The target was a bacterial DUF5666 domain-containing protein.

Target sequence: MALPRARQLLPGLLLASTAAVFLPSAAEAQRRIAPDSLRQIQEVEPMHGPAGTEVRIFTENLPLQAKVHLGIGATRTGFEALIEAEQGMWGEVGGTITIPETAPWDRAVLLVAFDAIFAPIGLSDPFTVTRADGIFQRTGEITDEGVECLAMRDTDGFLYSLIGNTEGLEPGQPVVLQGRYVEASICMQGITMEVTDILPRSSG

Starting minibinder sequence: MKNGMSKKDFLLWLVDEIYDFTKEERVDFILNFPIMSLEFDKEEKEEIAEMFEELSDKTKEEQKKYIEELFNQ

Folding the sequences together gives this model.
């Protein structure tokens, strides 16, 4: 009779929880949400650093344009083009931008590709701007979204996983945290911050 | 920021880009998609989401006209 639905258990199963490696990106999992003309920038190296860091950008999936600009935006400040780039026949665009001295280390930063009239056509995952000593800061709230690690949402809705100096932090708690970017993390969610300092939060 | 869109032009762009979304998809995009956070804080995003909900049964041209008038006071 039933074959054991074991077969559904054929392995594979499963949701076998899965490697971060083949979990879809947030954009991919929610692609009906993003407009067709706004694409994910494919390669950014590095994903963190202070002002002055040279960041290599490459992507090949942008809508065809006569002129493309590459640049940067920081939350609640808008976005800015930094260099012009030419787009190849198949959509490929590449360039190196330098993180400007004005880029804030206390909020999320995104790299942006633009068309000739400065409408956005590409967007990166968040880039973490730091101070020269490697510290960055985020303001937000501890949440119950964490799986392997405690989680925080910043005031703009970006997700962070927290390691390091996290004792005493509880879901629902407003926080201002400083810490270091962690590149390879067991947390598997959001950007990982190794917290070094928990600062008093000014309430509004 | 330099070389970016004005808030008016950003909202006109937004009309074009999400016109074909359902009401729920529009609200989710406005509140949660990262590009919105470059121009707007949380309170502004909530106001924009409310505005776009009220506009959702209008034609694209009517939506753009509303936004133009909002900024031409």
């Amino acid at each position: 009779m039933a074959l054991p639905r074991a077969r559904q258990l054929l392995p594979g199963l499963l949701l076998a929880s899965t490697a971060a490696v083949f979990l879809p990106s947030a954009a991919e999992a929610q692609r009906r949400i993003a407009p067709d003309s706004l694409r994910q920038i494919q390669e950014v190296e590095p994903m963190h650093g202070p002002a002055g860091t040279e960041v290599r950008i490459f992507t090949e999936n942008l809508p065809l344009q006569a002129k493309v600009h590459l640049g940067i935006g920081a939350t609640r400040t808008g976005f800015e083009a930094l260099i012009e780039a030419e787009q190849g026949m198949w959509g490929e665009v590449g360039g190196t931008i330098t993180i400007p001295e004005t880029a804030p280390w206390d909020r999320a930063v995104l790299l942006v590709a633009f068309d000739a009239i400065f409408a956005p056509i590409g967007l990166s995952d968040p880039f973490t701007v730091t101070r020269a000593d490697g510290i960055f800061q985020r303001t937000g709230e501890i949440t119950d979204e964490g799986v392997e690690c405690l989680a925080m949402r910043d005031t703009d809705g970006f997700l962070y996983s927290l390691i390091g100096n996290t004792e005493g932090l509880e879901p629902g708690q407003p926080v201002v945290l400083q810490g270091r970017y962690v590149e390879a993390s067991i947390c598997m969610q959001g950007i990982t911050m190794e917290v070094t300092d928990i600062l008093p939060r000014s309430s509004g | 920021m330099k070389n970016g869109m004005s808030k008016k032009d950003f909202l006109l762009w937004l009309v074009d880009e999400i016109y074909d979304f359902t009401k729920e998809e529009r609200v989710d995009f406005i509140l949660n998609f990262p590009i919105m956070s470059l121009e707007f804080d949380k309170e502004e995003k909530e106001e924009i989401a409310e505005m776009f909900e009220e506009l959702s049964d209008k034609t694209k041209e009517e939506q753009k006209k509303y936004i133009e008038e909002l900024f031409n006071q």

All structures and effects described here are computed predictions that have not been verified by measurement.

## Candidate 1: F29L and P34L

The binder edits F29L and P34L were predicted to destabilize the complex severely, so the starting design remained the parent sequence, the basis for further edits. Binder F29 had rested against target I33, A34 and P35, and binder P34 against target F158. The candidate could not be placed reliably, and either the lost aromatic ring or the lost rigidity of proline may have been responsible.

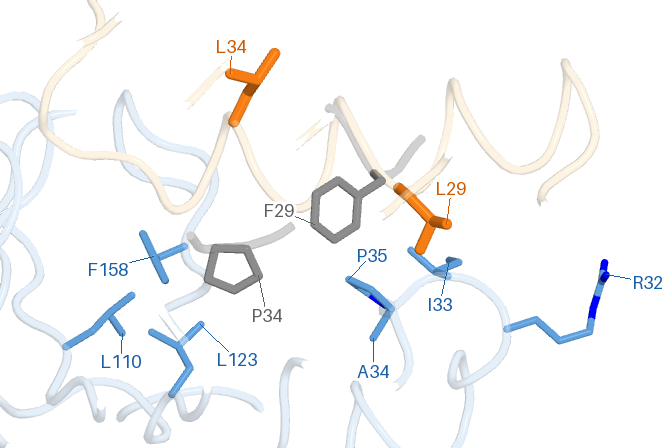
F29L and P34L near target I33, A34, P35 and F158, with old side chains gray, new ones orange and target residues blue. Each close-up shows one of several predicted models, with close polar atoms joined by dashes; the text goes by what most predictions agree on, which may be fewer bonds.

## Candidate 2: M1L and F10W

Computed binding went down with M1L and F10W, and neither was kept. Binder position 1 only grazed the target before and after. Tryptophan at position 10 still met target F79, but binder E39 lost its contact with that residue, perhaps because the larger ring crowded the site.

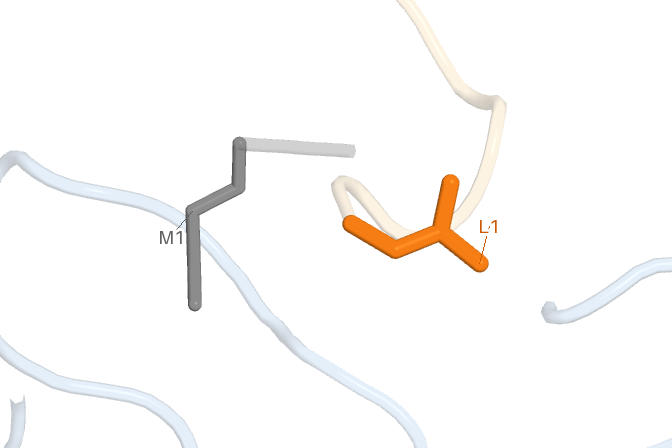
M1L, with no target residue near enough to be drawn.

## Candidate 3: E17M and D28N

Together, E17M and D28N were predicted to weaken binding greatly and were discarded. Binder E17 had touched target P35 and hydrogen-bonded to target S37, whereas binder D28 only brushed target I33. Methionine cannot reproduce a carboxylate's hydrogen bonding, a plausible cause, although no dependable pose emerged to support it.

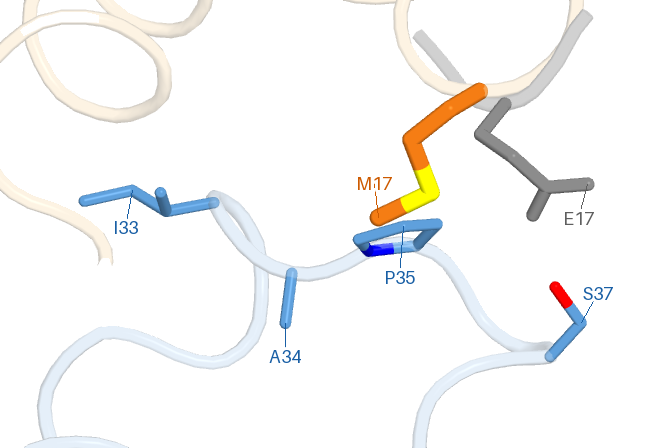
E17M beside target I33, A34, P35 and S37.

## Candidate 4: E17L and F33M

The candidate carrying E17L and F33M was predicted to bind far more weakly, and the parent sequence stood. Its placement was uncertain. Leucine again removed the group that bonded to target S37, while methionine replaced a ring lying against target A34 and L38. Suspicion fell on binder position 17, though it had not been edited alone.

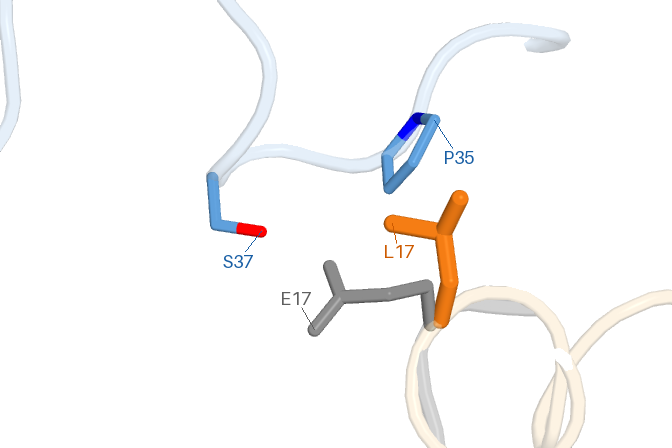
E17L beside target P35 and S37.

## Candidate 5: F33S

The modelled interface improved with F33S, which entered the parent sequence. Serine gave up the phenylalanine's contacts with target A34 and L38, made no lasting ones of its own, and the binder shifted. Lost contacts do not explain a gain, but a small polar residue in this loop may have let the neighbouring helices settle better.

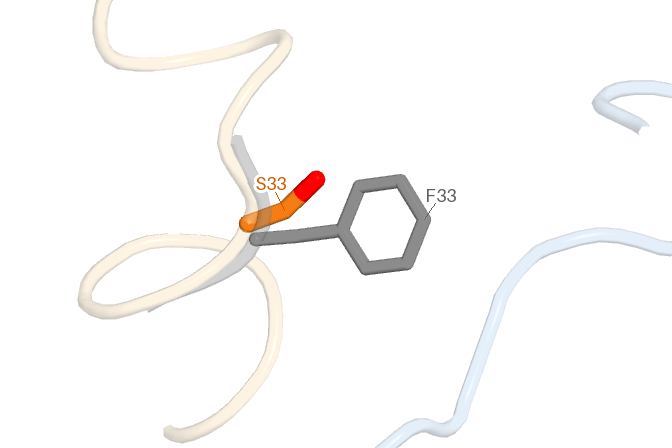
F33S, with no target residue within drawing range.

## Candidate 6: N3D and Y66F

N3D with Y66F was predicted to weaken binding, and both were dropped. Binder N3 had shared a backbone hydrogen bond with target A81 and leaned on target F118. Aspartate merely skimmed this patch, possibly repelled by target E80. Binder position 66 stayed off the interface, and new contacts from binder M1 to target T77 and G78 evidently did not compensate.

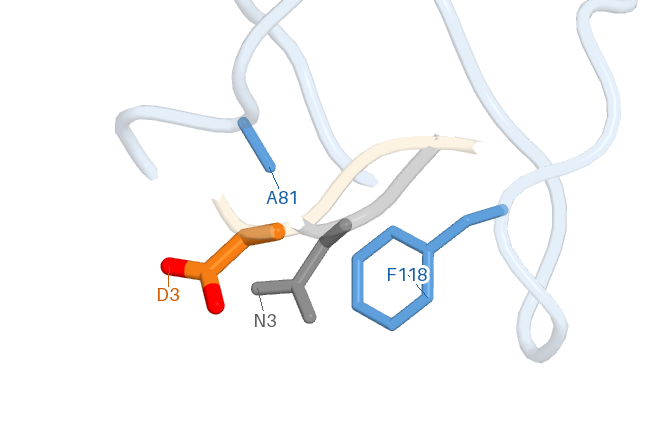
N3D beside target A81 and F118.

## Candidate 7: F10L and F21E

With F10L and F21E the modelled interface deteriorated, leaving the parent sequence unchanged. Leucine at binder position 10 still reached target F79. Binder F21, however, had covered target I33, A34 and P35, and glutamate hardly reached A34 in the shifted pose. A charged side chain probably suited this nonpolar stretch poorly, though F10L may have contributed.

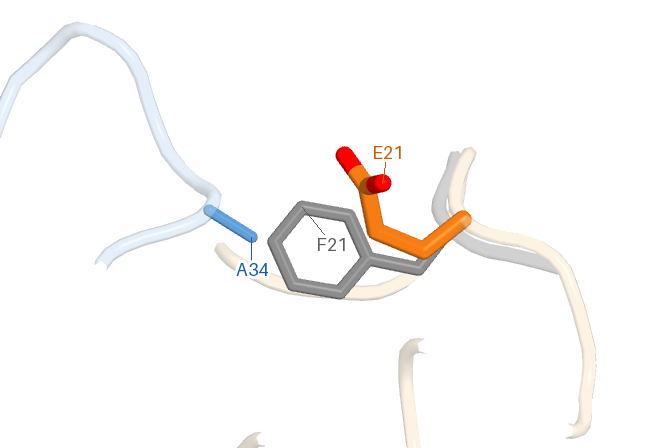
F21E beside target A34.

## Candidate 8: D28S and E54I

The pair D28S and E54I was predicted to destabilize the complex and was set aside. Binder position 28 lost glancing contacts with target R31 and I33, and position 54 gained one with target L13. These marginal changes explain little, but the binder also moved, and its S37 lost a hydrogen bond to the backbone of target D156.

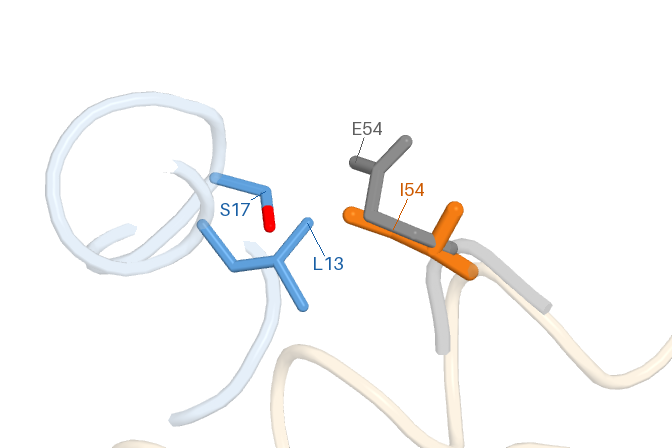
E54I near target L13 and S17.

## Candidate 9: K23F and L38F

Computed binding went down sharply with K23F and L38F, so neither was retained. Binder position 23 made no lasting contact in either form. Binder L38 had nestled among target G73, A74, T75, F79 and L110, its backbone hydrogen-bonded to target R76, T77 and G78. Phenylalanine reached further, to target V112 and L123, but the pose shifted and the bond to R76 disappeared, as did that between binder S37 and target D156. The ring was probably too bulky to preserve the backbone pairing.

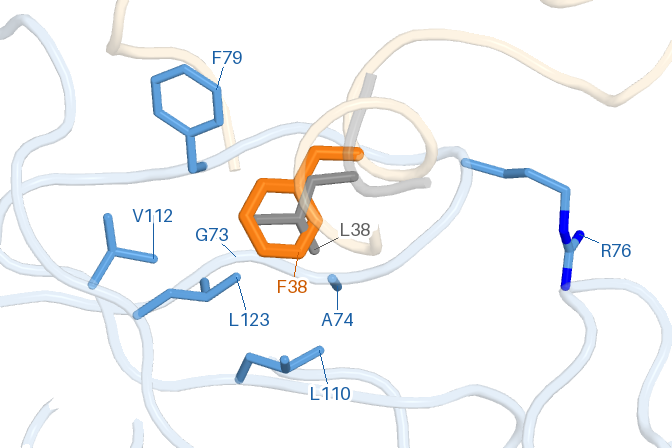
L38F among target G73, A74, R76, F79, L110, V112 and L123.

## Candidate 10: W13E and E39F

W13E and E39F were predicted to weaken binding drastically and were not carried forward. Binder W13 had lain against target P120, and binder E39 against target F79. The candidate had no trustworthy pose. Aromatic rings stack well on proline, so losing tryptophan was a plausible cost, but crowding by the new phenylalanine could not be excluded.

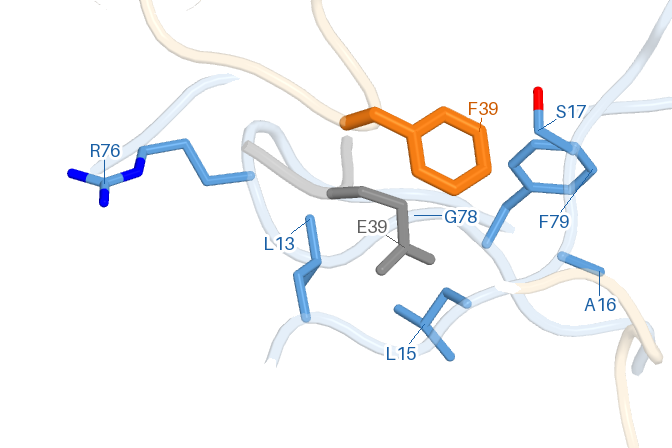
E39F near target L13, L15, R76, G78 and F79.

## Candidate 11: G4S and E39L

The candidate with G4S and E39L was predicted to bind more tightly and became the parent sequence. Where glycine had only grazed target F79, binder S4 rested on target E80. Binder L39 kept the contact with target F79 and added G78, plausibly suiting that nonpolar surface better than glutamate. As the pose adjusted, binder N3 gained a further hydrogen bond to the backbone of target A81. Neither edit could be credited alone.

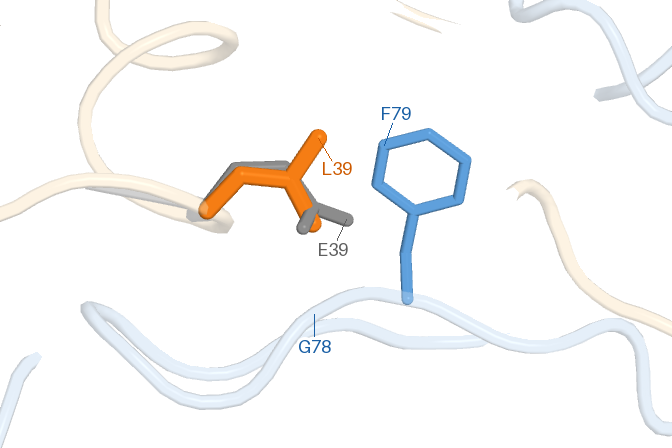
E39L beside target G78 and F79.

## Candidate 12: F10S and E47M

The modelled interface deteriorated greatly with F10S and E47M, and both were rejected. Serine at binder position 10 no longer held target F79, while binder M47 only brushed target R7 and L10. The binder shifted, its N3 losing the hydrogen bonds to target A81 and its S4 leaving target E80. This suggested that a large hydrophobic residue at position 10 helped seat the N-terminal loop.

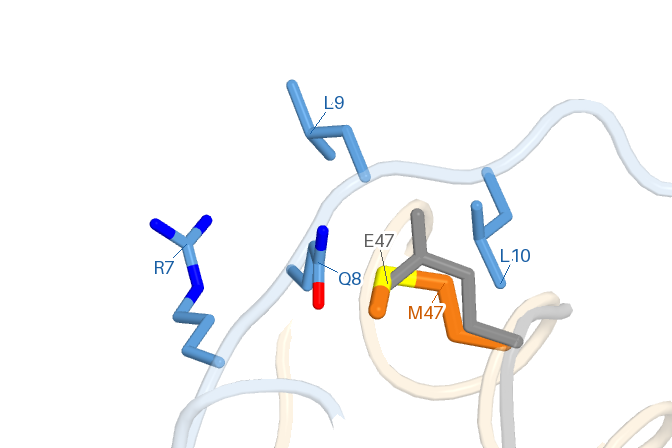
E47M near target R7, Q8, L9 and L10.

## Candidate 13: I35V

Computed binding was essentially unchanged by I35V, which was not adopted. Valine, shorter by a carbon, kept the contacts with target L38, P120 and L123 but no longer reached target F79. Some packing was lost elsewhere, perhaps offset by a salt bridge from binder D28 to target R32 and a hydrogen bond from binder S4 to the backbone of target F79.

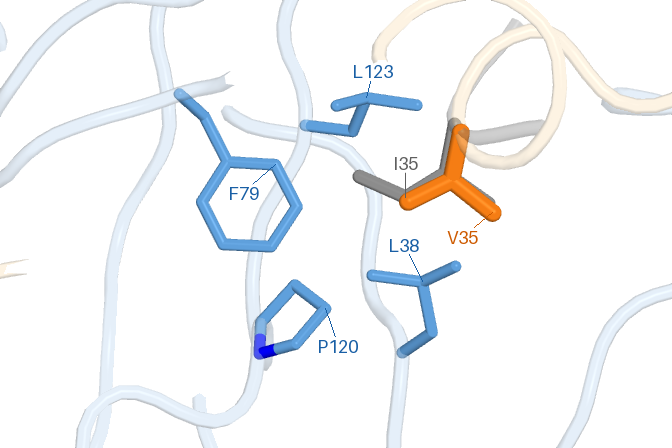
I35V among target L38, F79, P120 and L123.

## Candidate 14: K7L and L70V

K7L and L70V were predicted to leave binding about the same, and the parent sequence was retained. Neither position engaged the target persistently, before or after. Binder M5 gained contact with target F118, while binder S4 and L39 drew away from target E80 and G78, respectively, apparently an even exchange.

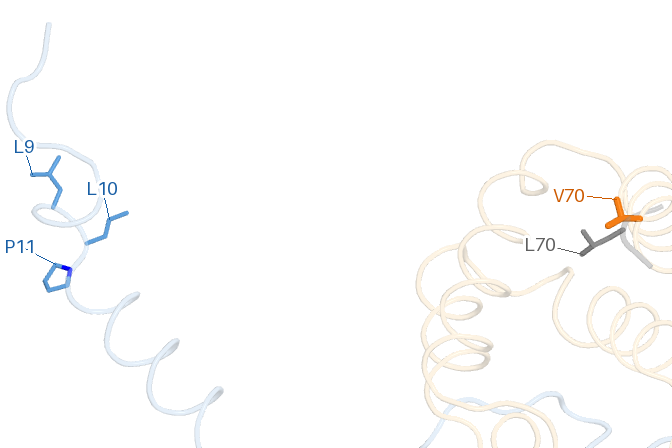
L70V near target L9, L10 and P11.

## Candidate 15: M5R and F21N

Combining M5R and F21N was predicted to destabilize the complex strongly, so neither was kept. Arginine at binder position 5 stayed on target F79 but traded target A119 for F118. Asparagine at position 21 touched target R32 and hydrogen-bonded to the backbone of target I33, but gave up the ring's packing over I33, A34 and P35. The pose moved, and binder N3 lost its bonds to target A81. New polar contacts seemingly could not repay these losses.

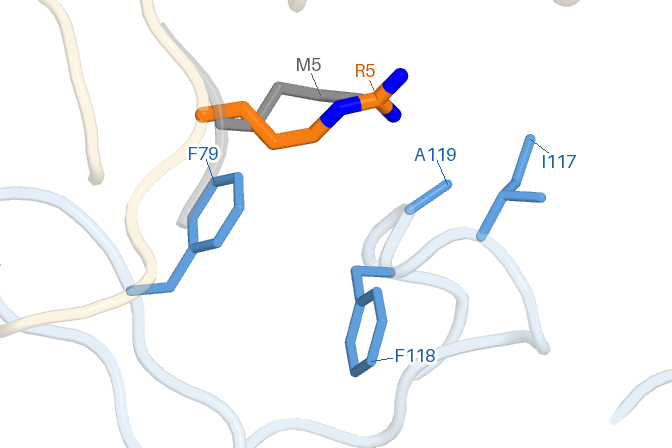
M5R beside target F79, I117, F118 and A119.

## Candidate 16: D9E and Y66E

D9E and Y66E were predicted to strengthen binding, and both were kept. Neither position had a lasting target contact before or after, so the effect was presumably indirect. Binder S4 exchanged its contact with target E80 for a hydrogen bond to the backbone of target F79. Binder M5 reached target F118 and binder W13 reached target A119, while binder L39 left target G78.

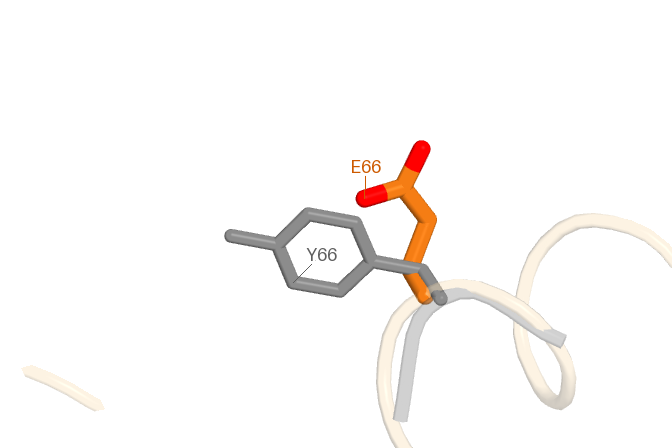
Y66E, with no target residue close enough to appear.

## What the predictions favor

Candidate 16 was the best design overall. It carried G4S, D9E, F33S, E39L and Y66E and was predicted to bind far more tightly than the starting design.

Final sequence: MKNSMSKKEFLLWLVDEIYDFTKEERVDFILNSPIMSLLFDKEEKEEIAEMFEELSDKTKEEQKKEIEELFNQ

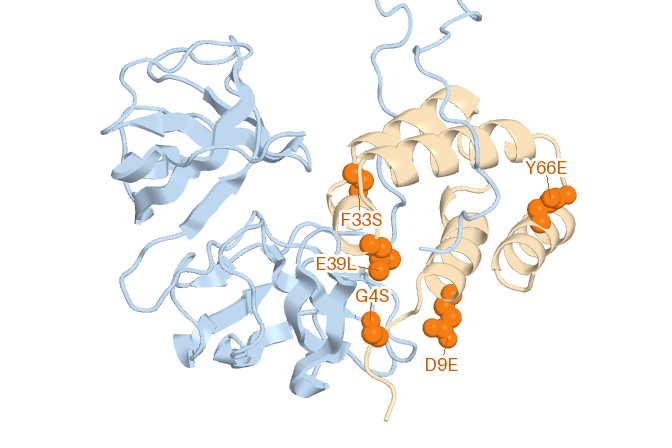
The final complex, with the target pale blue, the binder pale orange and side chains that differ from the start as orange spheres.

The predictions favored hydrophobic side chains around target F79, supplied by binder M5, F10 and L39. They also favored aromatic rings on the target's prolines, with binder W13 on P120 and binder F21 and F29 on P35. Binder P34 met target L123 and F158, and binder position 35 accepted either isoleucine or valine. Leucine appeared to be the fitting size at binder position 38, whose backbone paired with target R76 to G78. Hydrogen bonds from binder N3 to target E80 and A81, binder S4 to target F79, and binder E17 to target S37 completed the interface, and serine was preferred to phenylalanine at binder position 33.

The cautions came from paired edits and are therefore inferences. On the binder, the predictions disfavored polar or charged replacements at positions 5, 10, 13 and 21, extra bulk at 10 and 38, leucine at 29 and 34, aspartate at 3, and nonpolar residues at 17.